The target is endoribonuclease YbeY from an unclassified Candidatus Rokubacteria bacterium.

Target sequence: MPCVVVNRRRPGLRAAGRVARAAERALAALGRPGGEVEVLLVEDAEIRRLNGAWRGVPRRTDVLAFPLETPGPAALVGQVVISIDTAARQAQRVGVPLAAELELLVTHGVLHLVGYDDRDPVEARLMHEREREVLGARAPAALWKGLLA

Starting minibinder, 63 residues: MEKVPVEIRIHKPSGEVIVLEGEVPNEPIVTVSAEIDGIRLIFRAKLDREKRIVDVYVKVYAR

Co-folded model of the target and the binder:
Amino acid sequence: MPCVVVNRRRPGLRAAGRVARAAERALAALGRPGGEVEVLLVEDAEIRRLNGAWRGVPRRTDVLAFPLETPGPAALVGQVVISIDTAARQAQRVGVPLAAELELLVTHGVLHLVGYDDRDPVEARLMHEREREVLGARAPAALWKGLLA
Amino acid sequence: MEKVPVEIRIHKPSGEVIVLEGEVPNEPIVTVSAEIDGIRLIFRAKLDREKRIVDVYVKVYAR
């Protein structure tokens, strides 16, 4: 099954197809071809509420990832929630199209779903390197300004 | 396919547990869907066939 994007903002997001394909490319690159991810595109208010309810941090964020805790092989890898509002502000700050920022965020979410963790500095560096490999030449160069810091 | 009534226990990272009632196929691994906090979430988890309990331990990551 292809990855599914549910857009909860109105009007609809033209980049939803690009987000779905980025998730599929990330899964394939990470050894999960044919894996399934549900991506929810929401407002700041909704992601702030979810961040508070699930992580105890009632602040907006750009992405939340909910991996499955299923033993054994499973096609469904997890759910990724992205704030379009936060993504748009970050894209403007960096000088890239919103779609490029969303592709980075969904890729970041998928990395978490398959087990990457960025709390430890060494692991964070590995995760950022992997993001770069997965996104490759498709990403605008400006997108990487934050990762070099 | 035979469905059995179950108690679904959703464990948040904080340790808080949300308890829901549902029905699932009588299989060792089941898929449960729930609407929690306005988001539809999908989980795969073991079914304790004797106790009719499904425990889901949710991890949540942010950037």
């Amino acid at each position: 099954m292809p990855c599914v994007v549910v857009n909860r903002r109105r009007p609809g997001l033209r980049a939803a197809g690009r987000v779905a394909r980025a998730a599929e490319r990330a899964l394939a690159a990470l050894g999960r071809p044919g894996g399934e991810v549900e991506v929810l595109l929401v407002e700041d208010a909704e992601i702030r509420r979810l961040n508070g309810a699930w992580r105890g941090v009632p602040r907006r964020t750009d992405v939340l990832a909910f991996p499955l805790e299923t033993p054994g092989p499973a096609a469904l890898v997890g759910q990724v929630v992205i704030s379009i509002d936060t993504a748009a502000r970050q894209a403007q700050r960096v000088g890239v199209p919103l779609a490029a920022e969303l592709e980075l965020l969904v890729t970041h979410g998928v990395l978490h779903l398959v087990g990457y963790d960025d709390r430890d500095p060494v692991e964070a560096r590995l995760m950022h390197e992997r993001e770069r490999e997965v996104l490759g030449a498709r990403a605008p160069a400006a997108l990487w300004k934050g990762l070099l810091a | 396919m035979e469905k059995v009534p179950v108690e679904i226990r959703i464990h948040k990272p904080s340790g808080e547990v949300i308890v829901l009632e549902g029905e699932v196929p009588n299989e060792p691994i089941v898929t449960v869907s729930a609407e929690i906090d306005g988001i539809r979430l999908i989980f795969r988890a073991k079914l304790d066939r004797e106790k009719r309990i499904v425990d889901v331990y949710v991890k949540v990551y942010a950037r």

The site on the target includes a helix carrying L50, A53, W54 and R55, a strand and loop running from V63 to T70, and a neighboring strand carrying Q79. All structures and binding outcomes here are computed predictions, not measurements. Changes always name binder residues, and each design is made from the best design so far and compared with it.

S33, on the binder's third strand, has no lasting target contact. Is it true that S33M would leave binding unaffected?

Prediction: No, binding would rise, and S33M is kept. M33 has no lasting contact either, but binder P13 and S14 now engage target W54, and S14 also meets target R55, while some other contacts lapse. The benefit is presumably indirect.

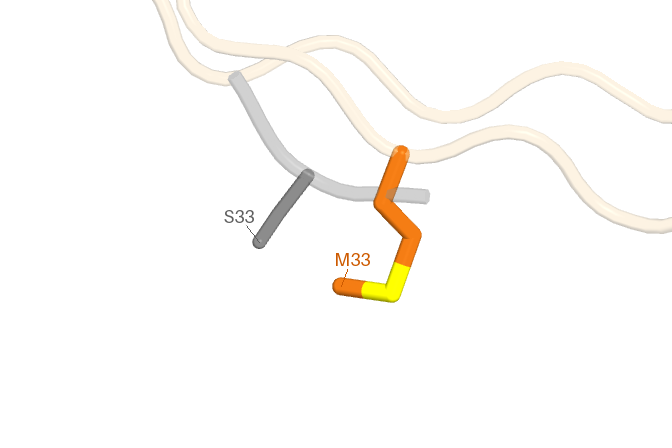
S33M, with the old side chain gray and the new one orange; target residues, otherwise blue, are too distant to appear. Dashes in these pictures mark polar contacts in a single prediction; the description keeps to bonds found in a majority of the models.

On the binder's fourth strand, I39 touches target L50 and R40 forms a salt bridge with target E38. Do I39M and R40L together hurt or help binding?

Prediction: They help, and both are kept. M39 nestles among target L40, L50, W54, F66, Q79 and V81, while binder L40 makes a backbone hydrogen bond to target Q79. Flexible methionine probably fills this largely hydrophobic pocket better, though neither change is tested alone.

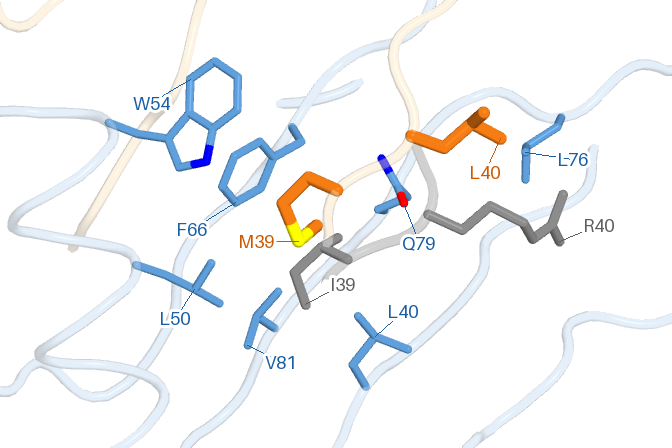
I39M and R40L with target L40, L50, W54, F66, L76, Q79 and V81.

Binder I36, on the third strand, rests against target W54. Which binds more strongly, I36V or the best design so far?

Prediction: Neither; they look equivalent, so I36 stays. Valine still reaches target W54, suggesting that isoleucine's extra carbon is dispensable.

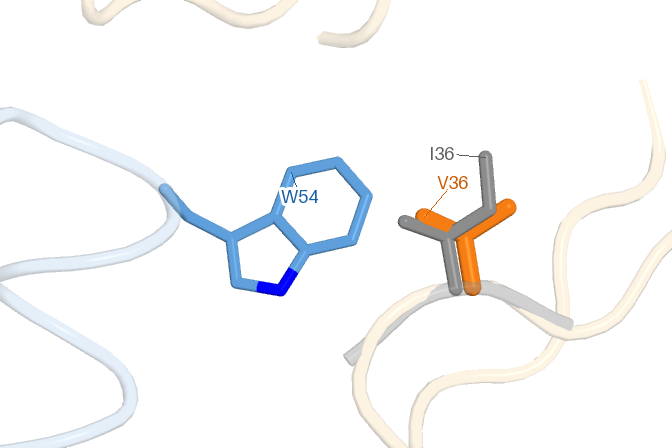
I36V beside target W54.

Is it true that I36L, at that same contact with target W54, would leave binding unaffected?

Prediction: No, binding would drop sharply, and I36 stays. Leucine still touches target W54, but binder S14 loses its hold on target W54 and R55. Branching next to the backbone, shared by isoleucine and valine, may suit this strand position better.

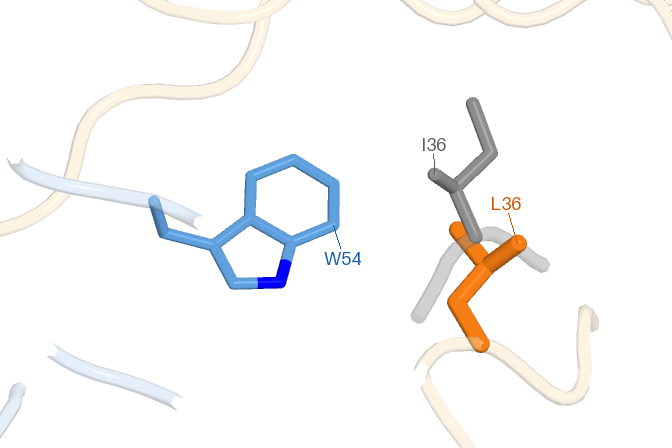
I36L beside target W54.

In the binder's tail, K59 lies against target P67 and A62 against target R55. Do K59F and A62Q together hurt or help?

Prediction: They hurt greatly and are discarded. The binder cannot be placed reliably, so there are no contacts to explain the loss.

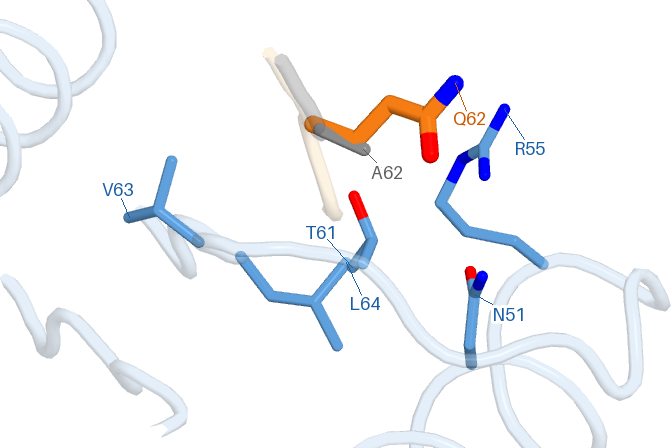
A62Q with target N51, R55, T61, V63 and L64.

Binder I36 touches target W54, and V60 in the binder's tail touches target W54, R55 and F66. Which binds more strongly, I36H with V60Y or the best design so far?

Prediction: The best design so far, by a wide margin. Both new residues retain those contacts, and Y60 adds target N51 and L64, but binder R63 leaves target L105. Polar histidine may pack poorly, or bulky tyrosine may displace the tail.

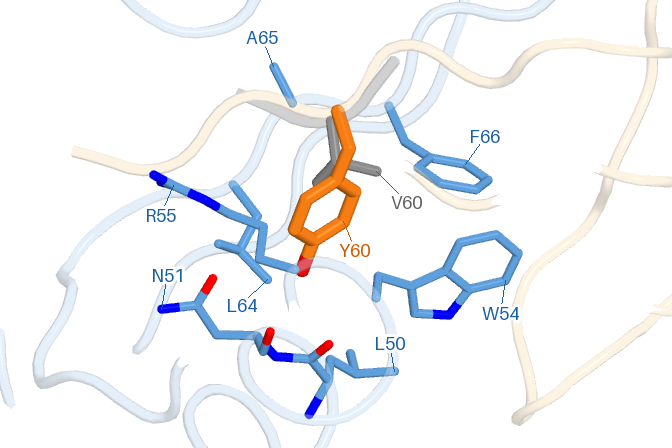
V60Y with nearby target residues including N51, W54, R55, L64 and F66.

Binder K12, on the first strand, hydrogen-bonds to the backbone of target A53 and, like binder L41 on the fourth, touches target W54. Would K12A with L41H leave binding unaffected?

Prediction: No, binding would fall steeply, and neither is kept. Both still touch target W54, but A12 lacks the hydrogen bond. That loss, or a polar histidine in a hydrophobic spot, could be responsible.

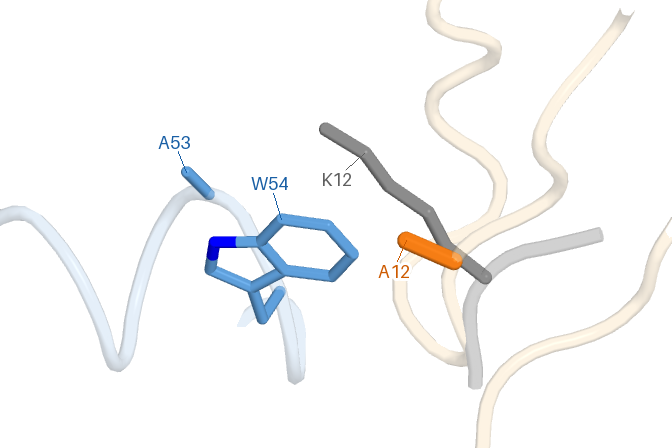
K12A beside target A53 and W54.

Binder R44, on the fourth strand, makes a backbone hydrogen bond to target E69. Does R44V hurt or help?

Prediction: Neither, so R44 stays. Valine makes the same bond, which suggests that the backbone matters more here than the positive charge.

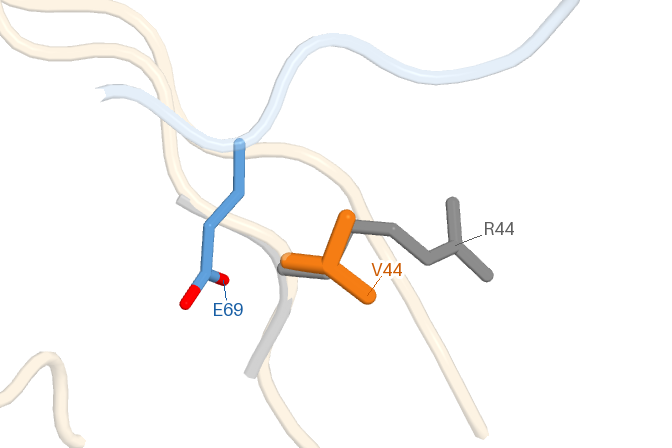
R44V beside target E69.

Binder L41 touches target W54, and binder K59 touches target P67. Which binds more strongly, L41M with K59L or the best design so far?

Prediction: The best design so far is much stronger and stands. Both contacts survive and M41 adds target F66, but binder S14 separates from target W54 and R55. The longer methionine may shift the binder, although K59L could also contribute.

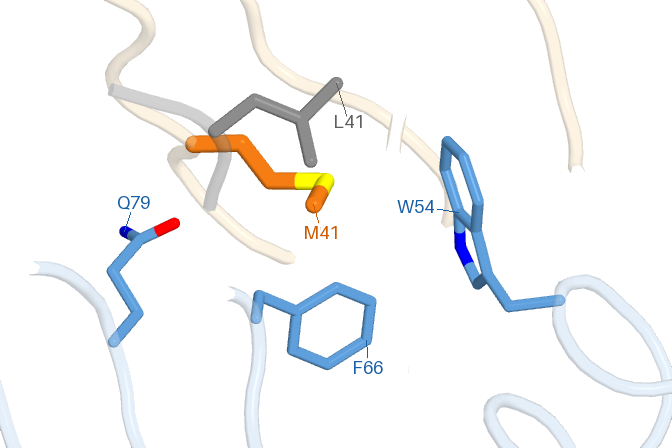
L41M with target W54, F66 and Q79, the old binder overlaid on the new pose.

Binder G38, in the loop before the fourth strand, only grazes target R8. Is it true that G38T would leave binding unaffected?

Prediction: No, binding would weaken greatly, so G38 stays. T38 gains a hydrogen bond to target E46, yet binder S14 and D37 lose contacts with target W54. The turn probably needs a backbone shape that glycine adopts easily.

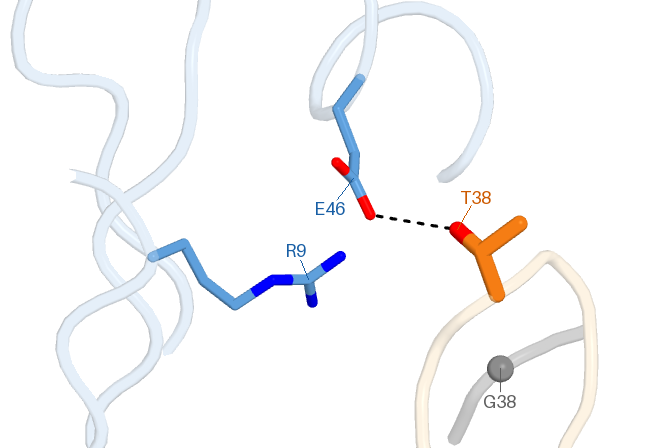
G38T with target R9 and E46.

Binder loop residue S14 bonds backbone to backbone with target W54 and touches target R55, while binder R44 bonds to target E69. Do S14A and R44G together hurt or help?

Prediction: They hurt badly and are dropped. A14 keeps the backbone bond but loses target R55, and G44 merely brushes target L68, E69 and T70. Binder I42 also loses its backbone bond to target E69. Glycine may loosen the strand, though its effect cannot be separated from alanine's.

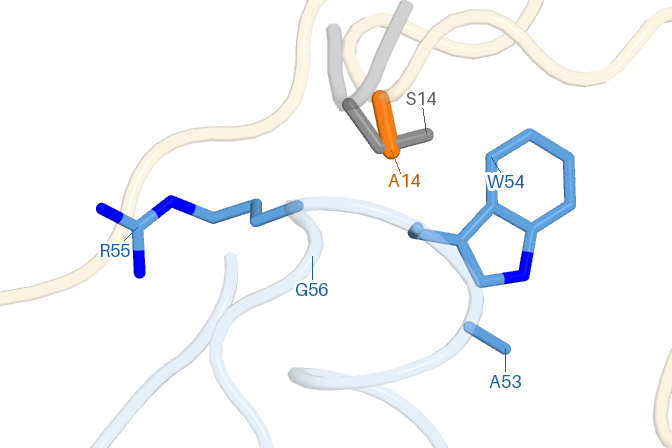
S14A with target A53, W54, R55 and G56.

S14D replaces the same serine against target W54 and R55. Which binds more strongly, this design or the best design so far?

Prediction: The best design so far, by a large margin. D14 makes no lasting contact, and binder M39 loses target W54. Despite the positive target R55 nearby, a charged carboxylate seems to fit poorly this close to the helix's backbone carbonyls.

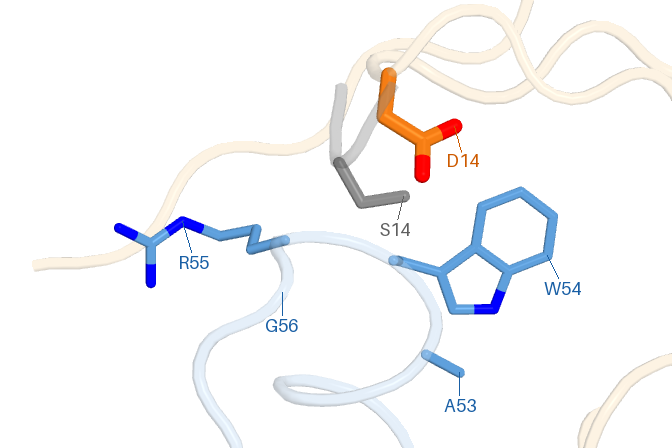
S14D with target A53, W54, R55 and G56.

Binder P13 rests on target W54, beside binder S14 on target W54 and R55. Would P13I with S14E leave binding unaffected?

Prediction: No, binding would drop heavily, and both are discarded. I13 touches target R55 instead, while E14 finds no stable partner. An acidic residue may again be unwelcome, and losing proline's rigidity could add to the damage.

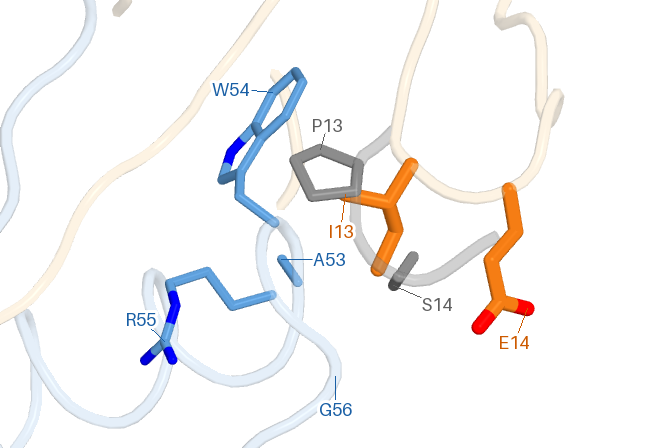
P13I and S14E with target A53, W54, R55 and G56.

Binder I42, on the fourth strand, lies against target L68 and pairs backbones with target E69. Does I42R hurt or help?

Prediction: It hurts severely, so I42 stays. Arginine trades those contacts for a salt bridge with target E36, and binder P13 and S14 come off target W54. The new charge pair apparently cannot replace hydrophobic packing and strand pairing.

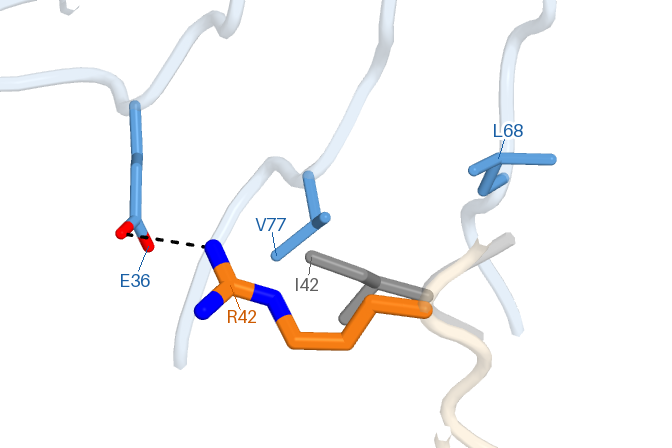
I42R with target E36, L68 and V77, the old binder overlaid on the new pose.

Binder I36 touches target W54, and binder L40 makes a backbone hydrogen bond to target Q79. Which binds more strongly, I36M with L40M or the best design so far?

Prediction: The best design so far remains far stronger. The methionines preserve those contacts, but binder S14 loses target W54 and R55. The resemblance to I36L points toward position 36, without excluding a cost from L40M.

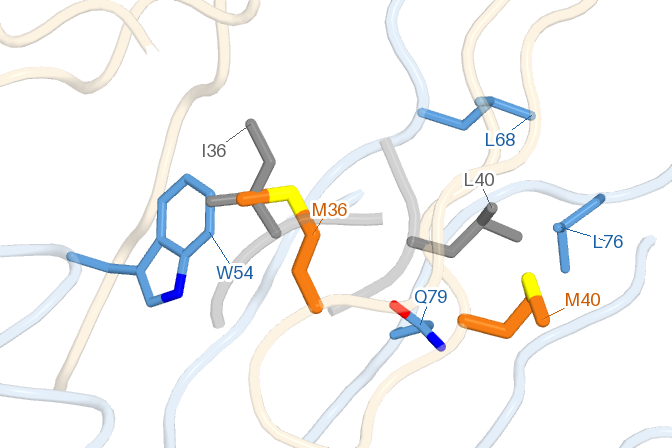
I36M and L40M with target W54, L68, L76 and Q79.

On the binder's fourth strand, L41 touches target W54 and F43 touches target E69. Is it true that L41V with F43Q would leave binding unaffected?

Prediction: No, binding would rise, and both are kept. Q43 still touches target E69 and adds a hydrogen bond to the backbone of target P67. V41 only skims target W54 and L68, while binder L40 settles against target L68 and Q79. Glutamine may suit the exposed backbone and smaller valine may let the strand seat better, but their shares are unknown.

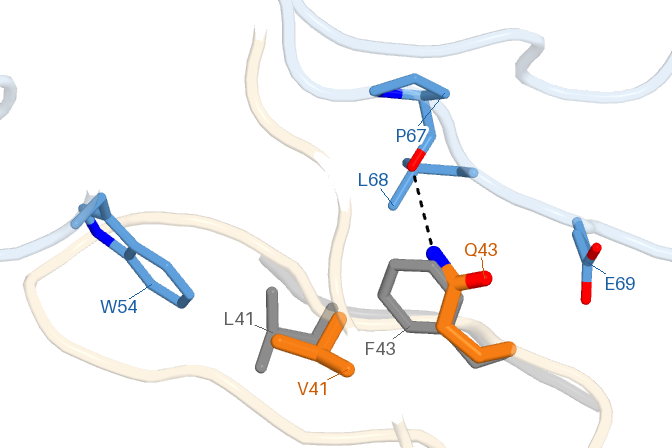
L41V and F43Q with target W54, P67, L68 and E69.

Binder K12 hydrogen-bonds to the backbone of target A53 and leans on target W54. Does K12R hurt or help?

Prediction: Neither, so K12 stays. Arginine keeps both contacts and adds packing against target A53. Either long, positively charged hydrogen-bond donor seems to serve.

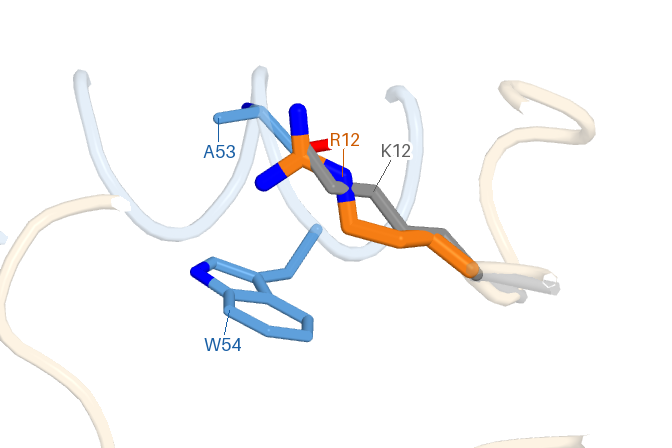
K12R beside target A53 and W54.

The best design overall carries S33M, I39M, R40L, L41V and F43Q. It is predicted to bind far better than the start, and its interface is modelled with confidence.

Final sequence: MEKVPVEIRIHKPSGEVIVLEGEVPNEPIVTVMAEIDGMLVIQRAKLDREKRIVDVYVKVYAR

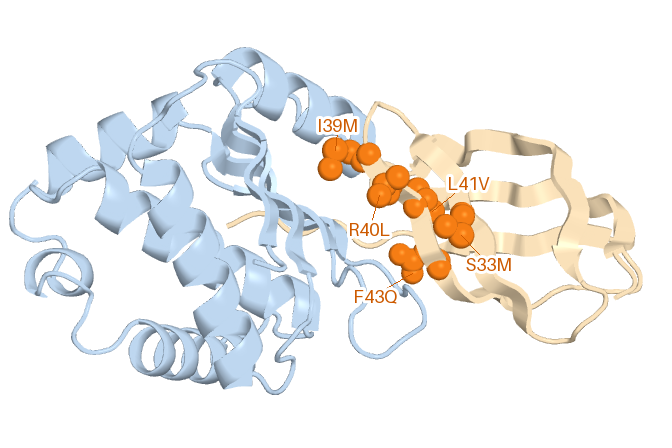
The final complex, with the target pale blue, the binder pale orange and side chains that differ from the start as orange spheres.

The predictions favor a binder that surrounds target W54. On the binder, that means lysine or arginine at 12, proline and serine at 13 and 14, isoleucine or valine at 36, and glycine in the turn at 38. Methionine at 33 appears to help indirectly.

Along the binder's fourth strand, they favor pocket-filling M39 together with L40, hydrophobic I42, and small V41 together with hydrogen-bonding Q43. Position 44 bonds through its backbone and accepts arginine or valine. In the modelled tail, binder V60 covers target W54 and F66, binder Y61 pairs backbones with target A65, and binder R63 forms a salt bridge with target D62, though Y61 and R63 are never varied.

The predictions disfavor acidic residues at binder position 14, leucine at 36, threonine at 38 and arginine at 42. Larger residues at 60 and 62, hydrophobic ones at 59 and glycine at 44 are suspect, but appear only in paired changes. Designs that gain a contact while pulling the binder's S14 loop off target W54 are consistently predicted to bind much more weakly.